Researcher: The target is a proteinase inhibitor I42 chagasin domain-containing protein from Rhodocyclales: MAMKRWFVVLGLASLLNGCAPSLFPVEMPVTASLSDSGGTASLIPYQPLVVRLPTNPSTGYVWSYTVTGDDVLRLDTVTGEAPAPDGMVGVPGLEVWSFRAQGTGRAVLTYIYARPWEKNTLPAKIFTLTVVVSPAR

The starting binder is a nanobody, with both chains numbered sequentially: QVQLVESGGGLVQAGGSLRLSCAASRSDVRLHRMGWYRQAPGKQRELVADIFSGGRTYYADSVKGRFTIARDNAKNTAYLQMNSLKPEDTAVYYCNAHDQDRGRNSLWGQGTQVTVSS

Structure prediction before any mutation:
């Protein structure tokens, strides 16, 4: 994205259109939260996908993920508000997982919330999201 | 194929300091999370601290204010600075990491012993 300017071309009252570059930030992220589990995110190539997950690591639980299907997602970074020292009563921290779409195709993103050292136990939480990346129109 | 190697453990008097390092065997992998767990004899393994690729950190209540976790993403290395050590900190410390590009897989080091004498 990061388009280019004819916006810069400038004070002519003439209109120019051809391509339709956005005058706003490039492709808005698609955002998903825990309540979106089982749903589908539709993206175009290079569009960000942001997954926001509540976390309370004082319990030893950690989010981890897998992607199955086509190679259409790349994780860029994990950020967010740490729960400690937030100490705020009743407010869990958030992990913000930023992916970027690549190529086209279909994949399933699966997160589990589990203690990594406990083998053969059911995860405390599961989040799934089907991701479909289609060519831009 | 990525291995984690811990170093920096040892014997130290109470009130002392140690710095643990955890290096991944390859620099061409991206790790979205690196962290430290510890296990004392007869106890369950517990999370001590972790750090994500974007800088988010967590510390267990028992170590807050005494331990600091940091990472060098270019070297795929995490560090745990442990200050004001107490006998209760005696344990085997294990590095753990998650591969950013290959989905999940919890990678574990072999552990390094920290012994804090009273």

Modeller: Every structure and outcome here is a computed prediction, not a measurement.

Researcher: What happens with binder Gly54 to Asn and Asp101 to Leu? Gly54, in CDR2, forms a backbone hydrogen bond with target Val78; Asp101, in CDR3, has no steady contact.

Modeller: The design is predicted to bind worse than the start. The pose shifts: Asn54 meets target Thr79 but loses the Val78 bond, and Leu101 grazes target Tyr65. Binder Gln100 also loses its bond to Tyr65. Either mutation could be responsible.

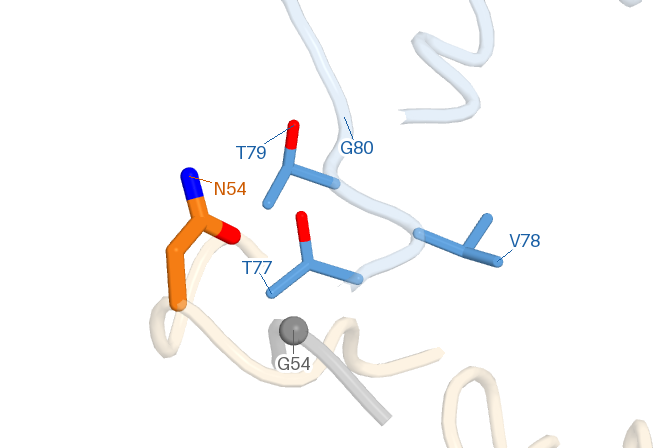
Gly54 to Asn near target Val78 and Thr79, with the old residue gray, the new orange and the target blue. Only one of the repeated predictions is pictured each time, with dashes for its possible hydrogen bonds; the text follows the consensus of the predictions, so the two can differ.

Researcher: And binder Phe52 to Tyr? This CDR2 ring rests against target Val78 and Glu95.

Modeller: Predicted binding is about the same. Tyrosine keeps both contacts and hydrogen-bonds to Glu95, perhaps only replacing bonds to water. The start remains the running best.

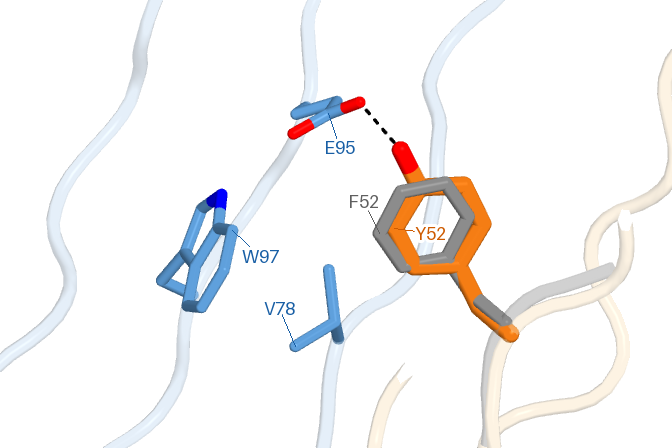
Phe52 to Tyr beside target Val78, Glu95 and Trp97.

Researcher: What about binder Arg33 to Leu with Gly54 to Glu? Arg33, in CDR1, touches target Val62, while Gly54 bonds to target Val78.

Modeller: That pair is predicted to bind far more weakly. No reliable pose emerges, so new contacts are unknown. Glutamate may crowd the backbone pairing, but its effect cannot be separated from leucine's.

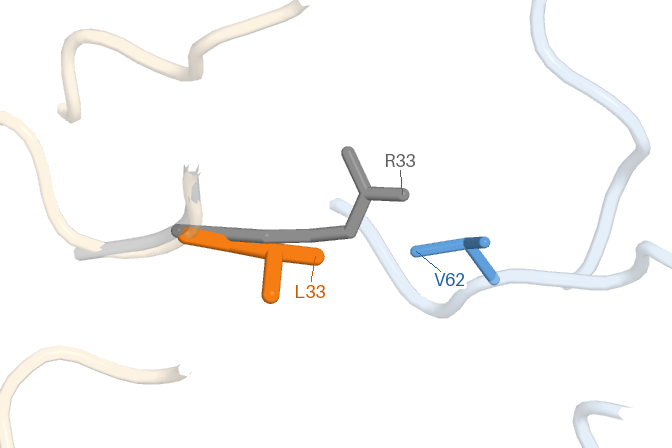
Arg33 to Leu near target Val62, overlaid on the earlier pose.

Researcher: Binder Arg56, in CDR2, brushes target Thr79, Gly80, Glu81 and Leu94; Gly103, in CDR3, grazes target Tyr65 and Thr66. How do Arg56 to Met and Gly103 to Ile fare?

Modeller: Together they are predicted to bind much worse, with no dependable pose. Such light contacts do not explain the drop.

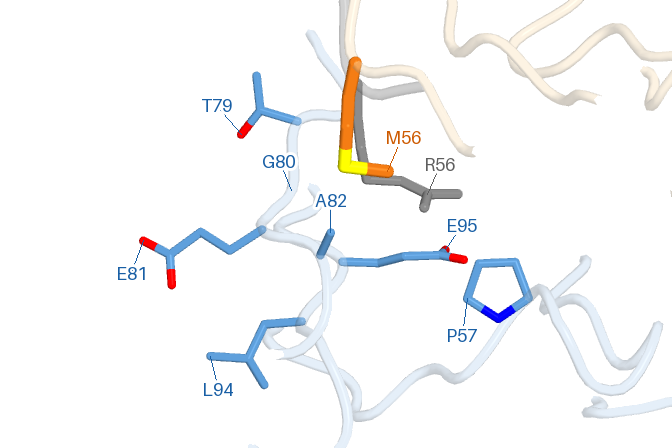
Arg56 to Met near target Thr79, Gly80, Glu81 and Leu94.

Researcher: Take binder Tyr58 to Ile. This CDR2 tyrosine lies against the target's helical Pro57 and Ser58.

Modeller: Much weaker binding is predicted, and the binder's placement becomes uncertain. Aromatic rings stack well on proline, and a shorter, branched side chain probably cannot supply that flat face.

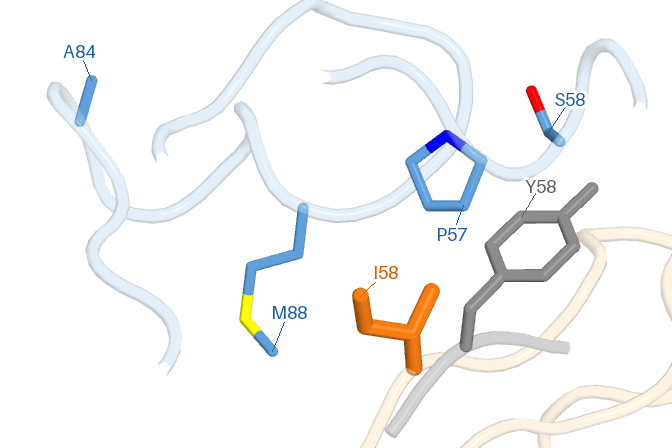
Tyr58 to Ile beside target Pro57 and Ser58.

Researcher: What of binder Asp101 to Glu with Gly103 to Pro? Asp101 lacks a steady partner, and Gly103 skims target Tyr65 and Thr66.

Modeller: This design is predicted to bind worse and has no trustworthy pose. Proline may restrict a bend that CDR3 needs, though glutamate could contribute.

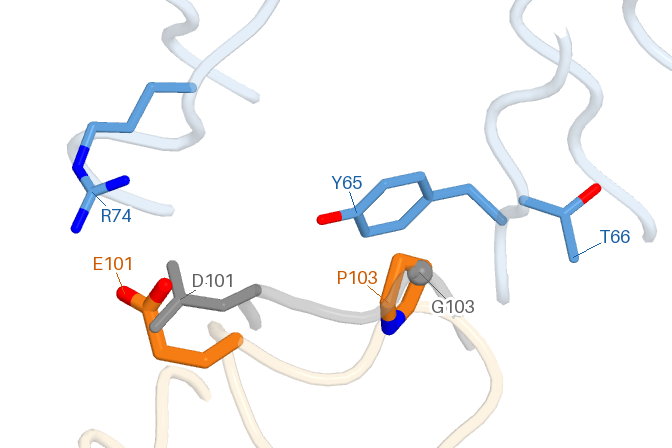
Gly103 to Pro and Asp101 to Glu near target Tyr65, Thr66 and Arg74.

Researcher: Suppose binder Phe52 to Arg accompanies Gly54 to Asn. The ring touches target Val78 and Glu95, and the glycine bonds to Val78.

Modeller: The combination is predicted to bind far worse, without a credible pose. Arginine might suit Glu95's charge, but it likely covers nonpolar Val78 less well than a ring.

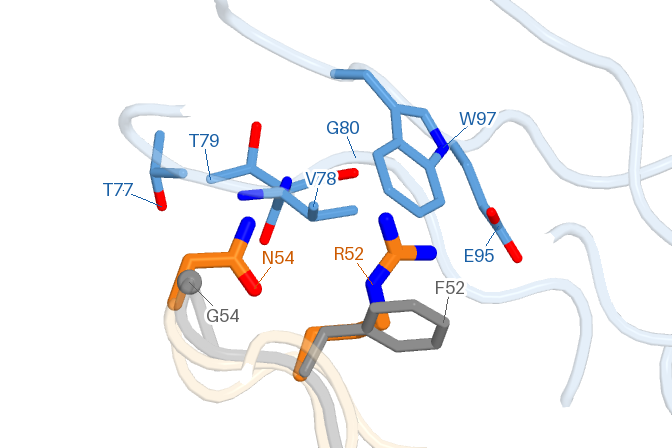
Phe52 to Arg and Gly54 to Asn near target Val78 and Glu95, overlaid on the earlier pose.

Researcher: How about binder Arg104 to Tyr? This CDR3 arginine runs along target Ser64, Tyr65 and Thr66, with a backbone hydrogen bond to Tyr65.

Modeller: It is predicted to bind much more weakly, and no pose is convincing. A rigid ring may follow that strand less easily than a long, flexible side chain.

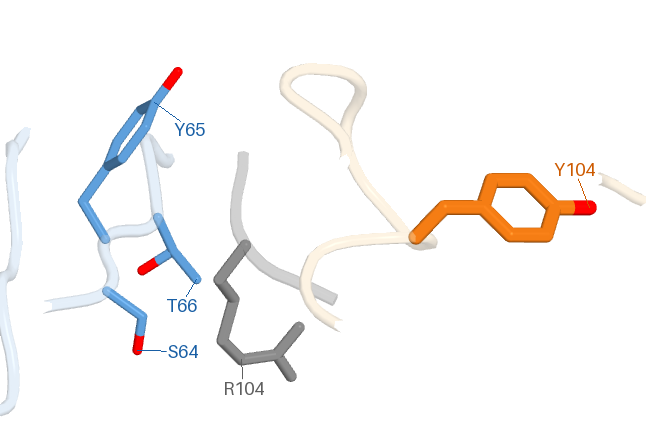
Arg104 to Tyr near target Ser64, Tyr65 and Thr66, overlaid on the earlier pose.

Researcher: What does Gly54 to Asn do alone, at the binder's backbone bond to target Val78?

Modeller: By itself it is predicted to bind worse. Asn54 again trades that bond for contact with target Thr79. Binder Arg33 gains a salt bridge to target Glu95, and binder Phe52 reaches target Thr79 and Gly80, yet these do not compensate. Glycine probably permits the close backbone approach.

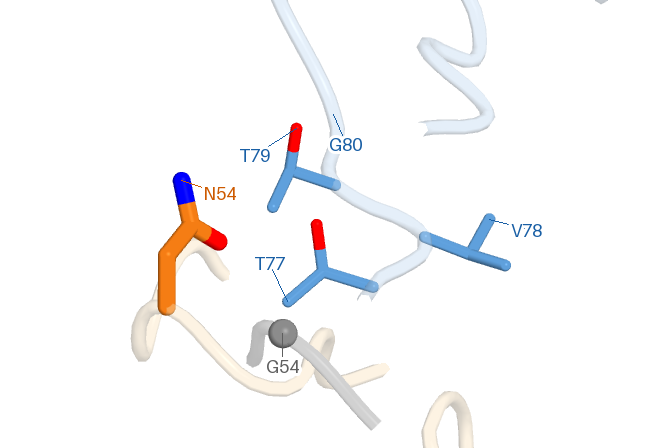
Gly54 to Asn beside target Thr77, Val78, Thr79 and Gly80.

Researcher: And binder Gly103 to Ile alone, where glycine lightly touches target Tyr65 and Thr66?

Modeller: Weaker binding is predicted. Isoleucine only grazes Thr66, while binder Gln100 loses its hydrogen bond to target Asp76's backbone. As with proline, the loop may miss glycine's flexibility.

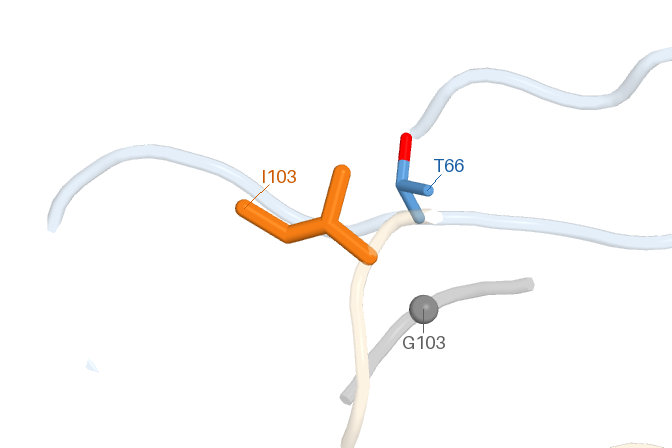
Gly103 to Ile near target Thr66, with the old binder overlaid on the new pose.

Researcher: Consider binder Ser53 to Thr with Gly54 to Ser. Ser53, in CDR2, brushes target Thr77 and Val78, beside Gly54's bond.

Modeller: These are predicted to bind far worse, leaving the pose unresolved. Even a small side chain at 54 may disturb the turn, though threonine's share is unknown. The start is still the running best.

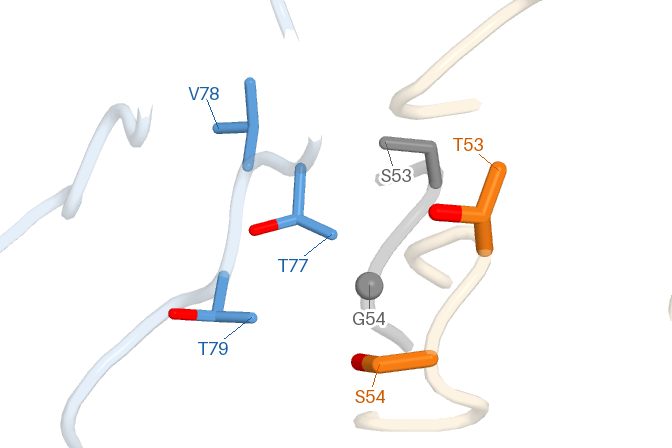
Gly54 to Ser and Ser53 to Thr near target Thr77, Val78 and Thr79.

Researcher: What follows from binder Arg33 to His with Arg104 to Leu? Arg33 touches target Val62, and Arg104 lines target Ser64 through Thr66.

Modeller: The prediction is much weaker binding, with no reliable pose. Both replacements are shorter and may fall short of their partners, but neither can be singled out.

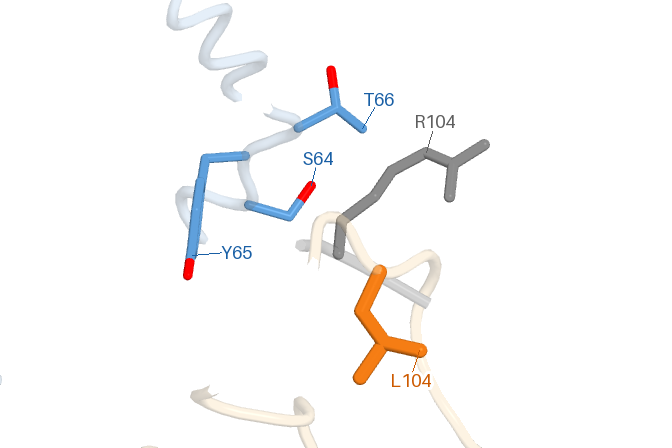
Arg104 to Leu beside target Ser64, Tyr65 and Thr66.

Researcher: What about binder Ser53 to Asn, where serine just reaches target Thr77 and Val78?

Modeller: It is predicted to bind more tightly and becomes the running best. Asn53 sits against Thr77 and hydrogen-bonds to the backbones of target Asp76 and Val78; binder Arg104 also gains contact with target Ile112. The amide can both donate and accept hydrogen bonds, which likely suits an exposed strand edge.

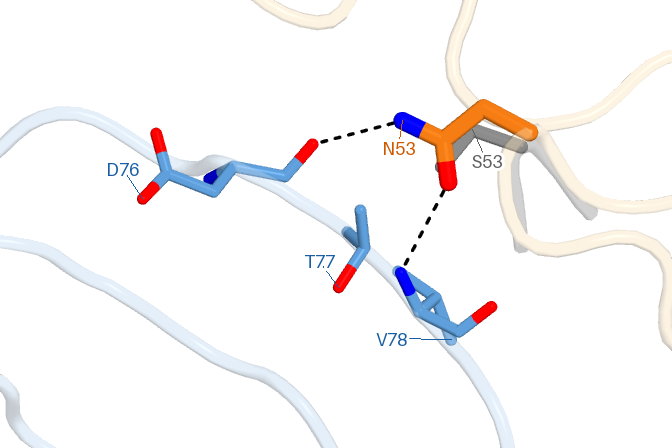
Ser53 to Asn beside target Asp76, Thr77 and Val78.

Researcher: From there, how does binder Asn53 to Gly fare, given those contacts with target Asp76, Thr77 and Val78?

Modeller: It is predicted to bind far worse, so Asn53 stays. Gly53 has no steady contact, binder Gly54 loses its Val78 bond, and binder Arg56 leaves target Gly80. Asparagine appears to anchor its neighbours too.

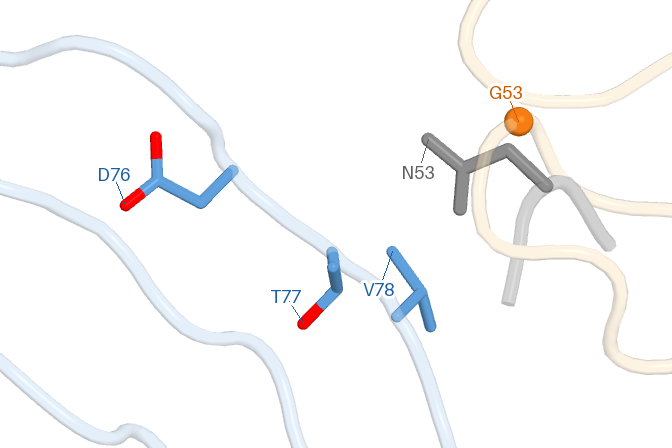
Asn53 to Gly beside target Asp76, Thr77 and Val78.

Researcher: Now take binder Asp50 to Phe with Arg56 to Thr, both in CDR2. Asp50 has no steady contact; Arg56 lies against target Thr79 and Gly80.

Modeller: The pair is predicted to bind better and becomes the running best. Phe50 covers target Pro57 and Val62, while Thr56 keeps both contacts and hydrogen-bonds to Gly80's backbone. Binder Arg33 gains a bond to target Trp63's backbone, although binder Arg104 leaves target Ser64 through Thr66. The ring plausibly suits that nonpolar patch and the hydroxyl the strand edge, but the credit cannot be divided.

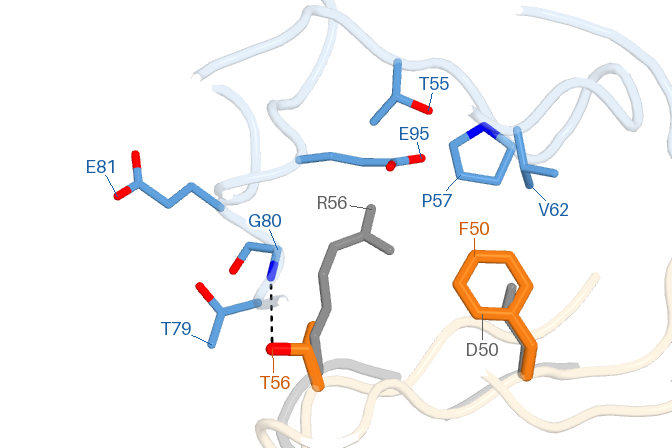
Arg56 to Thr and Asp50 to Phe near target Pro57, Val62, Thr79 and Gly80.

Researcher: What about binder Asn53 to Ser with Thr56 to Arg? They currently bond to the target backbone at Asp76, Val78 and Gly80.

Modeller: Reverting both is predicted to bind much more weakly. Ser53 merely brushes Val78, Arg56 touches Gly80 without bonding, and binder Phe50 loses target Val62. The lost hydrogen bonds probably helped seat the whole loop.

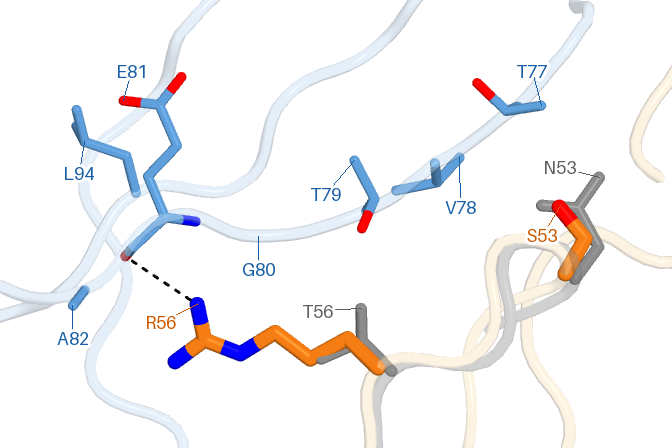
Thr56 to Arg and Asn53 to Ser near target Val78, Thr79 and Gly80.

Researcher: Which design is best overall?

Modeller: The one carrying Asp50 to Phe, Ser53 to Asn and Arg56 to Thr. It has a confidently modelled interface and is predicted to bind far better than the start: QVQLVESGGGLVQAGGSLRLSCAASRSDVRLHRMGWYRQAPGKQRELVAFIFNGGTTYYADSVKGRFTIARDNAKNTAYLQMNSLKPEDTAVYYCNAHDQDRGRNSLWGQGTQVTVSS

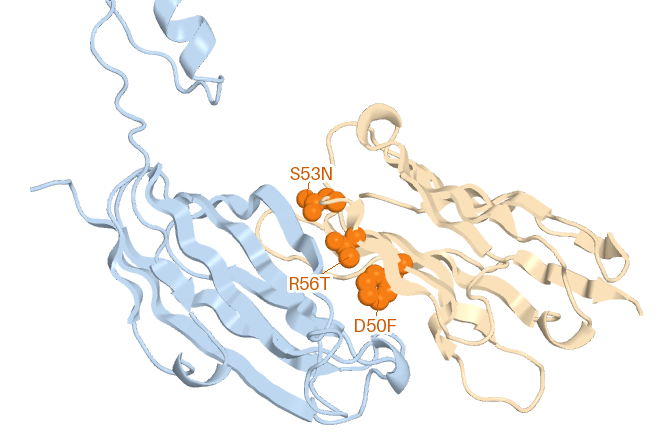
The final complex, target pale blue and binder pale orange, with changed side chains as orange spheres.

Researcher: What does this target want from a binder?

Modeller: The predictions favor hydrogen bonds along the target backbone from Leu75 to Gly80, supplied by binder Arg30, Gln100, Asn53, Gly54 and Thr56. They also favor aromatic cover: binder Phe50 and Tyr58 on target Pro57, and Phe or Tyr at binder 52 on target Val78. Binder His32 against target Trp97, and framework Tyr37, Arg45 and Trp108 around target Pro116 and Trp117, add contacts that no mutation tests.

The predictions argue against replacing binder Gly54 or Gly103, shrinking Asn53, or swapping Tyr58 for isoleucine. Arg33 and Arg104 also seem best kept, though Arg33 changes only in pairs and Arg104 loses its original contacts in the best design.